# Fitting a minibinder to an AAA+ ATPase domain-containing protein

The binder covered a patch of strands and loops where aromatic and aliphatic side chains lay among acidic ones. This surface belonged to an AAA+ ATPase domain-containing protein from Eubacteriales. All structures and binding effects described here were computed, and none was measured experimentally.

Target sequence: MNLIFCGCSGSGKTTAIRRILQELHEPIYGFWTEKLAPDLDGCSPVYIHGYREPLCFDHLIGTCKNRQAEKFPEVFDSVGTTYLTDIPKGSLVVMDEIGCMESEAKEFINAIFRILDGDYRVIAAVRDKSTPLLDAVRTHHKSVCLTPESFCCQDLVSILR

Starting minibinder, 92 residues: NIAEKLKKYLMMNMALINQSNREQMEKNMAGVKIEDGGKLHPLKILSKKEEKLSKTETALTFYVLLGGKKLSISFFRDKGELTRIEVKEASS

Here is the predicted structure of the unmutated complex.
């Protein structure tokens, strides 16, 4: 089952996922993307990381400045893909957030769909935008789309156990 | 030039550098690899030095080997906030 948190930026998707994970006491797999506050030049770097993994220079997946983004699909394909491989069947896999920055990262996108198709319990946050990737994630036959306001955390925890 | 490429790489990571403690800085610096001339050059840390420049100002300097060149990389902070990154070539 794929639980897909849909909604606009700032709708509390990451906070909702964190609250659910606090109630689950098992190994957690998958990836997170984290955008930092702008630096002195007004540039906001975006990093990919694993569960509770420290941020690393070479995990930089893009930068945002003046509403424009520079993307590094090669980092998604190398580093990002490692978070989605060699995962035991039935594991809990988090993907926060599937967005637009990875659009040219073919190996990473393939790995996302191997997880969605596979024998896993998936929690994903999906950016509120219509693209081939994002539409395919939301309309996947195992996907159930939710908003952070539309669920009880304890009900979702019970479903995932 | 590889020193300028290194400085650009560090500037792209400036927000992460600003929030990093000493242990995280050392780990991240040890993993640096810079492309130059179609080759990927790993950065090798030779030594490091931390200095108090004033009551509120510090400098953390890494002395490194990169692409056969000896460089110094200094991260300046005032009241814990990153203020300047400096990359210098050492004479051979």
């Amino acid at each position: 089952m794929n639980l897909i948190f849909c909604g606009c930026s700032g709708s509390g998707k990451t906070t909702a996922i964190r609250r659910i994970l606090q109630e689950l006491h098992e190994p957690i797999y998958g990836f997170w993307t984290e955008k930092l506050a702008p630096d002195l030049d007004g540039c906001s770097p975006v990093y990919i990381h694993g569960y509770r993994e420290p941020l690393c220079f070479d995990h930089l997946i893009g930068t945002c400045k003046n509403r424009q983004a520079e993307k590094f699909p090669e980092v998604f394909d190398s580093v990002g893909t490692t978070y989605l491989t060699d995962i035991p069947k039935g594991s809990l896999v988090v993907m926060d957030e599937i967005g637009c920055m990875e659009s040219e990262a073919k190996e990473f996108i393939n790995a996302i769909f191997r997880i969605l198709d596979g024998d896993y319990r998936v929690i994903a946050a999906v950016r509120d935008k219509s693209t081939p990737l994002l539409d395919a994630v939301r309309t996947h036959h195992k996907s159930v789309c939710l908003t952070p306001e539309s669920f009880c955390c304890q009900d979702l925890v019970s479903i995932l156990r | 030039n590889i020193a300028e490429k290194l400085k650009k790489y560090l500037m792209m990571n400036m927000a992460l550098i600003n929030q990093s403690n000493r242990e995280q800085m050392e780990k991240n610096m040890a993993g640096v690899k810079i492309e130059d001339g179609g080759k990927l050059h790993p950065l090798k840390i030779l030594s490091k030095k931390e200095e108090k420049l004033s009551k509120t100002e510090t400098a953390l300097t890494f002395y490194v080997l990169l692409g056969g060149k000896k460089l110094s990389i200094s991260f300046f902070r005032d009241k814990g906030e990153l203020t300047r990154i400096e990359v210098k070539e050492a004479s051979s």

The binder's first helix supplied most of the interface. Its Leu16 nestled among target Leu36, Tyr47, Leu55, Cys56 and Phe57, while its Asn13 hydrogen-bonded to Tyr47. From the second helix, Asn28 bonded to the backbone of target Phe57. Each mutant was made from, and compared with, the best binder so far, called the incumbent.

## The first helix and its neighbors

Following mutation of methionine 11 to glutamine, methionine 14 to arginine and glutamate 50 to tyrosine, the complex showed essentially unchanged predicted binding. Arg14 gave up contact with target Leu40 and formed salt bridges with Asp39 and Asp41, while the other new residues made no lasting contact. Charge pairing may merely have offset lost packing. The starting design was kept.

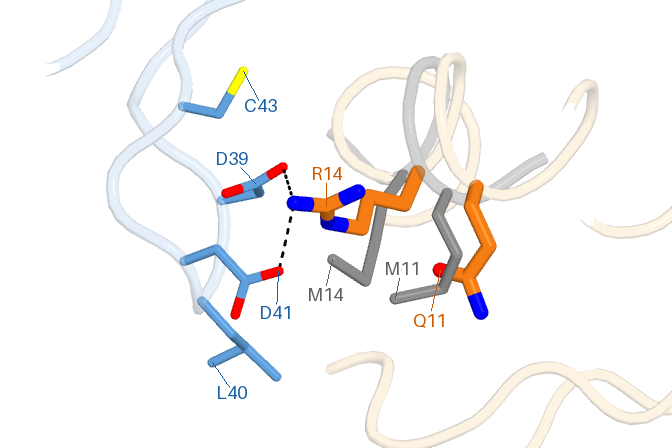
Methionine 14 to arginine and methionine 11 to glutamine near target Asp39 and Asp41, with old side chains gray, new ones orange and target residues blue. Here and below, any dashes link polar atoms that lie close in one sampled model; the text counts only contacts that most of the models share.

For the mutant combining alanine 15 to serine, leucine 16 to isoleucine and asparagine 28 to aspartate, computed binding strength shrank sharply. No reliable bound arrangement emerged. All three original residues had touched the hydrophobic patch, so added polarity or altered branching could have been responsible.

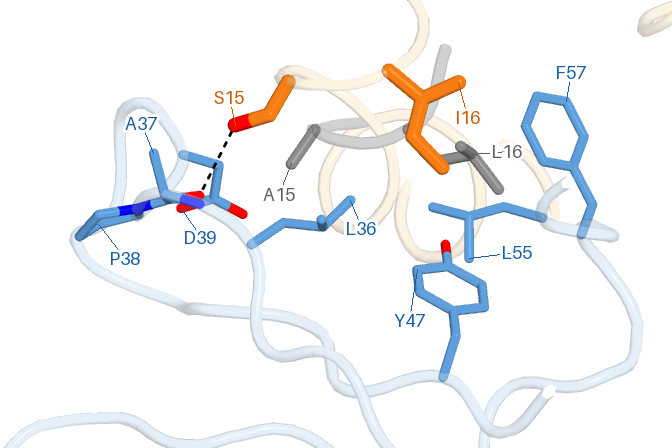
Leucine 16 to isoleucine and alanine 15 to serine, with target Leu36, Tyr47 and Phe57.

With methionine 12 to arginine, asparagine 13 to histidine and glutamine 19 to arginine introduced, predicted affinity rose. His13 kept the hydrogen bond to target Tyr47 and the contact with Phe57, and its ring added packing against Tyr47 and Leu60. Arg19 left target Leu36 for a salt bridge with Glu34, while Arg12 retained target Leu60 but lost Phe72. The contributions could not be separated, and all three mutations entered the new incumbent.

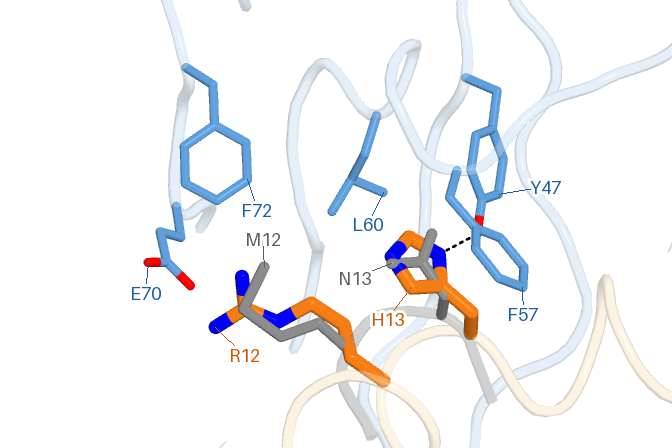
Methionine 12 to arginine and asparagine 13 to histidine, with target Tyr47, Leu60 and Phe72.

Introduced together, isoleucine 17 to leucine, arginine 19 to asparagine and serine 91 to lysine gave a severely compromised modelled affinity. Leu17 still met target Phe57, and Lys91 made no stable contact. The short Asn19 lost the bridge to target Glu34, a possible cost alongside the changed shape at binder position 17.

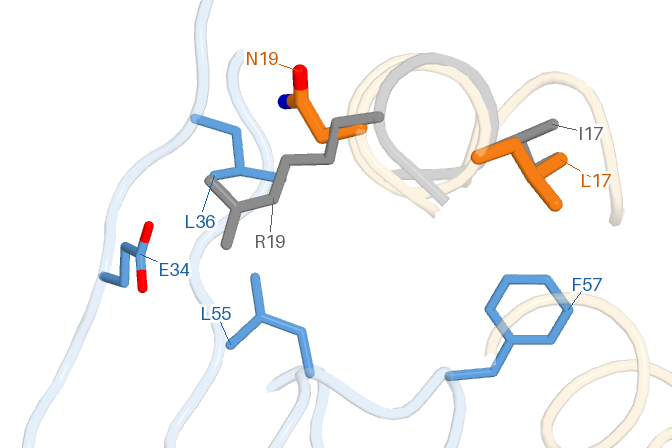
Isoleucine 17 to leucine and arginine 19 to asparagine, with target Glu34 and Phe57.

Changing alanine 15 to valine, isoleucine 17 to leucine and asparagine 28 to phenylalanine was predicted to disfavor complex formation strongly. The binder sat differently: Val15 left target Leu36, Leu17 left Phe57, and Phe28 lay against target Leu40. Extra bulk and the missing backbone hydrogen bond may have dislodged it.

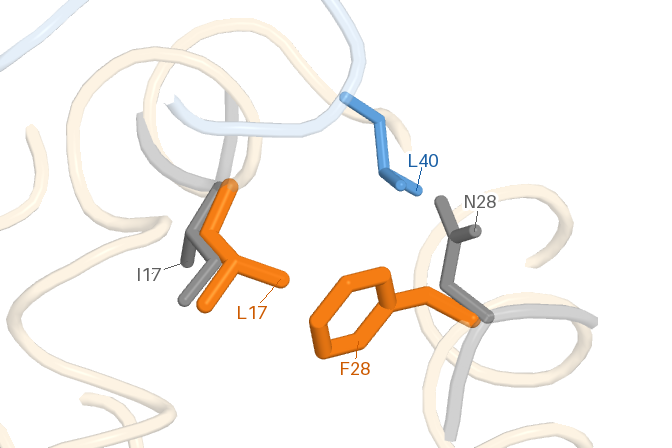
Asparagine 28 to phenylalanine and isoleucine 17 to leucine, with target Leu40 and the old binder overlaid on the new pose.

## Around target Tyr47 and Phe57

When leucine 16 was changed to glutamate and asparagine 28 to alanine, expected binding was far poorer. The binder could not be placed with confidence. Burying a carboxylate among hydrophobic residues was probably costly, and alanine's side chain could not bond to the target backbone.

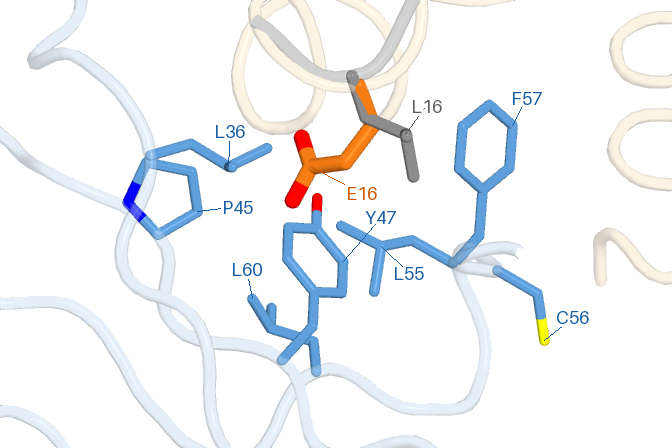
Leucine 16 to glutamate, overlaid on the earlier pose among target Leu36, Tyr47 and Phe57.

Following mutation of histidine 13 to asparagine and arginine 84 to lysine, the complex showed impaired predicted binding. Asn13 preserved the hydrogen bond to target Tyr47 but lost the packing against Tyr47 and Leu60. Because binder position 84 lay outside the interface, this suggested that the histidine ring itself mattered.

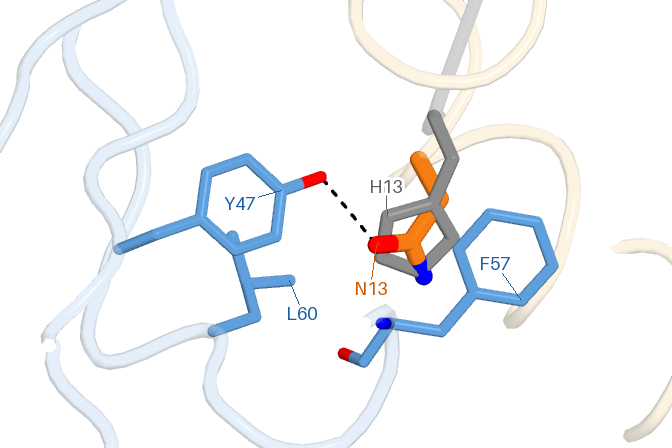
Histidine 13 to asparagine, with target Tyr47, Phe57 and Leu60.

For the mutant carrying tyrosine 9 to lysine, histidine 13 to glutamine and arginine 19 to asparagine, computed binding strength dropped steeply. Gln13 reproduced histidine's contacts and even added a bond to the target's Phe57 backbone. However, Lys9 traded packing against Phe57 for a salt bridge with target Asp58, Asn19 lost target Glu34, and binder Leu16 lost Cys56. The new polar contacts apparently did not compensate.

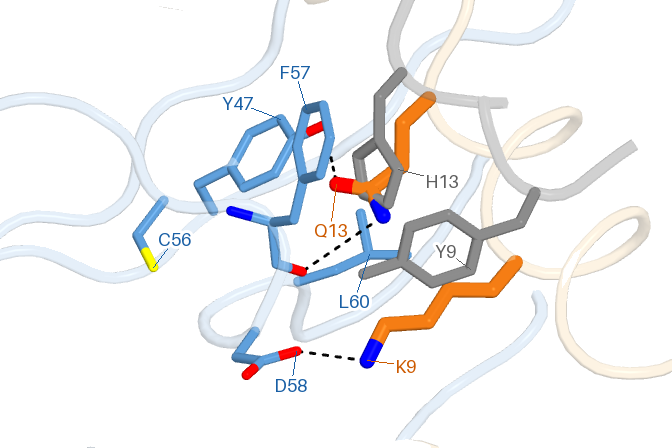
Histidine 13 to glutamine and tyrosine 9 to lysine, with target Tyr47, Phe57 and Asp58.

With tyrosine 9 to phenylalanine, arginine 19 to methionine and asparagine 28 to aspartate introduced, predicted affinity fell greatly. Phe9 still touched target Phe57, while Met19 exchanged target Glu34 for Leu36. Asp28 lost target Cys56 and the backbone hydrogen bond, plausibly because aspartate lacks asparagine's amide donor.

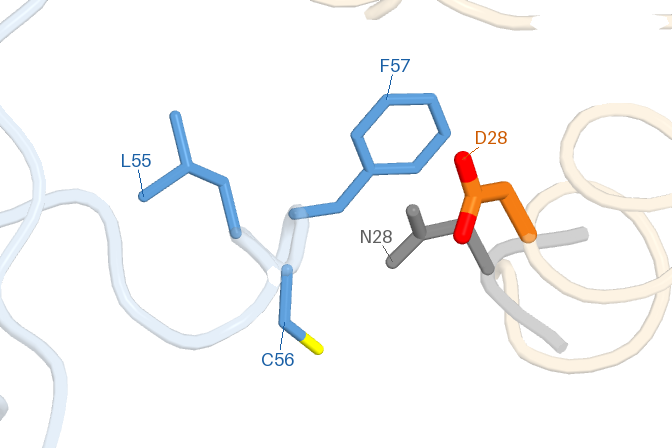
Asparagine 28 to aspartate, with target Leu55, Cys56 and Phe57.

Placed in the binder, histidine 13 to leucine and asparagine 28 to tyrosine gave a much weaker modelled affinity. No dependable complex was obtained. Both original side chains had hydrogen-bonded to the target, and replacing them together may have removed what oriented the helices.

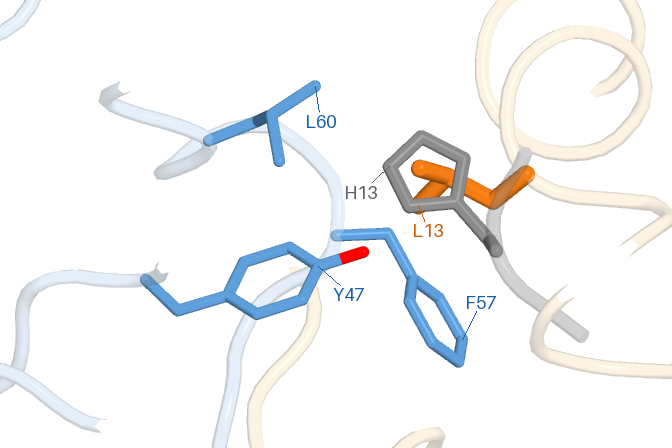
Histidine 13 to leucine, with target Tyr47, Phe57 and Leu60.

## The acidic rim and the hydrophobic center

Changing methionine 14 to arginine and serine 20 to methionine was predicted to favor complex formation. Neither position had steadily engaged the target in the incumbent. Now Arg14 paired with target Asp41, and Met20 reached from a loop onto Phe57. Arg14 had earlier appeared in a neutral mutant, hinting that Met20 or the changed surroundings mattered. Both mutations were carried forward, and in this new incumbent Arg12 also touched target Phe72 and bridged to Glu70.

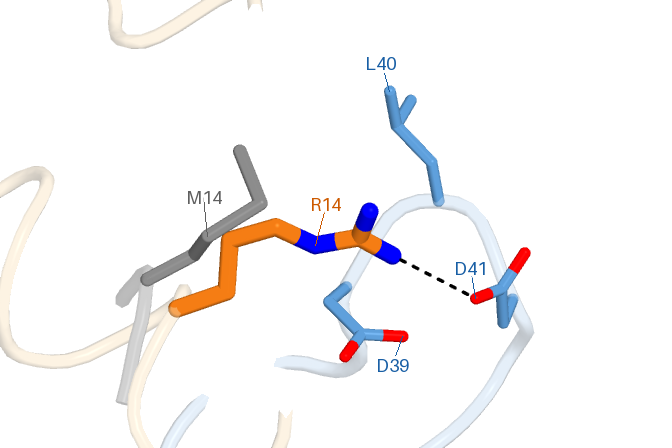
Methionine 14 to arginine, with target Asp39, Leu40 and Asp41.

When histidine 13 was changed to leucine and arginine 19 to phenylalanine, expected binding was much poorer. Leu13 could not hydrogen-bond to target Tyr47. Phe19 settled against target Leu36, Ala37 and Pro45, but the salt bridges to Glu34, Asp41 and Glu70 all disappeared. Added hydrophobic contact seemed a poor substitute for these polar interactions.

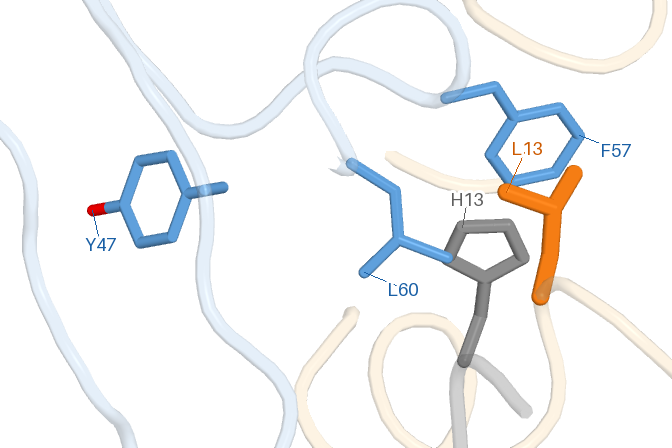
Histidine 13 to leucine beside target Tyr47, Phe57 and Leu60.

Following mutation of leucine 16 to valine and asparagine 28 to methionine, the complex showed severely impaired predicted binding. The binder's placement became uncertain. Valine may have been too short for leucine's site, and methionine offered no amide to the target backbone.

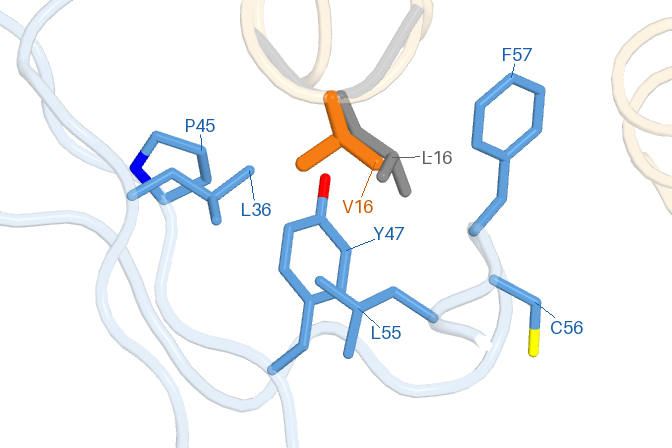
Leucine 16 to valine, overlaid on the earlier pose among target Leu36, Tyr47 and Leu55.

For the mutant with arginine 14 to lysine and arginine 19 to glutamine, computed binding strength persisted at about the same level. Lys14 kept the bridge to target Asp41 and added contact with Asp39. Gln19 lost target Glu34, so that bridge appeared dispensable here, and its loss alone might not explain the earlier declines. The incumbent was retained.

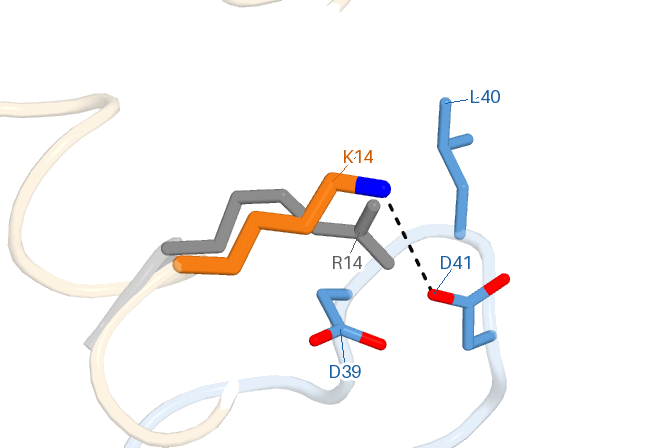
Arginine 14 to lysine, with target Asp39, Leu40 and Asp41.

With arginine 12 to glutamate, leucine 16 to glutamate and asparagine 28 to alanine introduced, predicted affinity fell sharply. The binder shifted: Glu12 disengaged, Glu16 retained only target Phe57, and Ala28 merely grazed the surface. Repulsion from target Glu70, charge in the hydrophobic center and the lost backbone bond were all plausible causes.

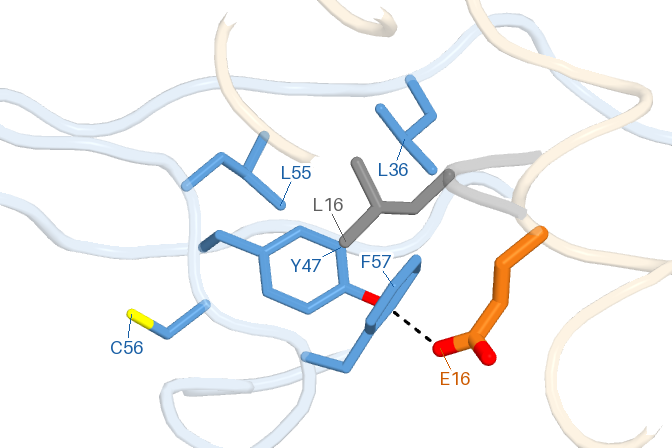
Leucine 16 to glutamate, with target Leu36, Tyr47 and Phe57.

Introduced together, histidine 13 to methionine and isoleucine 17 to tyrosine gave a greatly reduced modelled affinity. Without a trustworthy structure, the cause remained uncertain. Methionine probably forfeited the bond to target Tyr47, and tyrosine may have crowded Phe57.

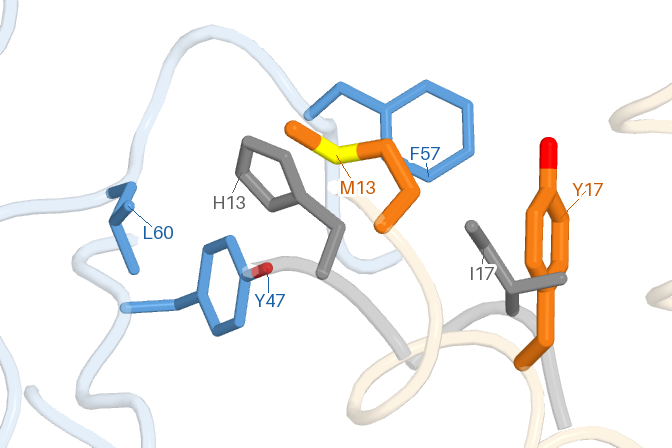
Histidine 13 to methionine and isoleucine 17 to tyrosine, with target Tyr47, Phe57 and Leu60.

Changing arginine 12 to lysine and leucine 16 to phenylalanine was predicted to leave complex formation largely unaffected. Lys12 preserved packing against target Leu60 and Phe72 and the bridge to Glu70. Phe16 met the same partners as leucine, suggesting room for a larger hydrophobic group. Neither mutation was adopted.

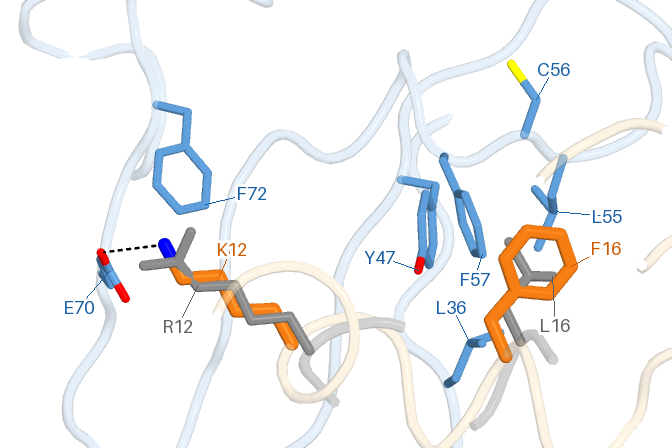
Leucine 16 to phenylalanine and arginine 12 to lysine, with target Tyr47, Phe57, Glu70 and Phe72.

## The whole interface

The best design combined methionine 12 to arginine, asparagine 13 to histidine, methionine 14 to arginine, glutamine 19 to arginine and serine 20 to methionine. Its predicted binding was far better than that of the starting design, and its interface was confidently modelled.

Final sequence: NIAEKLKKYLMRHRALINRMNREQMEKNMAGVKIEDGGKLHPLKILSKKEEKLSKTETALTFYVLLGGKKLSISFFRDKGELTRIEVKEASS

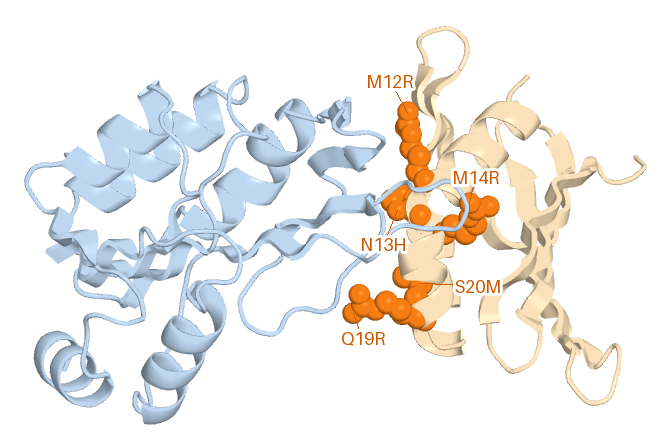
The final complex, with the target pale blue, the binder pale orange and side chains that differ from the start as orange spheres.

The predictions favored a binder that surrounded target Phe57 with Tyr9, Ile17, Met20 and Val32, and placed leucine or phenylalanine at position 16 beside a small Ala15. Two polar binder residues appeared to anchor this packing: His13, which both bonded to and lay against target Tyr47, and Asn28, which held the Phe57 backbone. Every mutant lacking Asn28 fared far worse, although each carried other mutations too.

At the rim, the predictions favored arginine or lysine at binder positions 12 and 14, facing target Glu70 and Asp41. Arg19 suited target Glu34, though glutamine was tolerated alongside Lys14. They disfavored combinations that put acidic residues at binder positions 12, 16 or 28, β-branched residues at 16, or nonpolar side chains in place of either hydrogen-bonding anchor.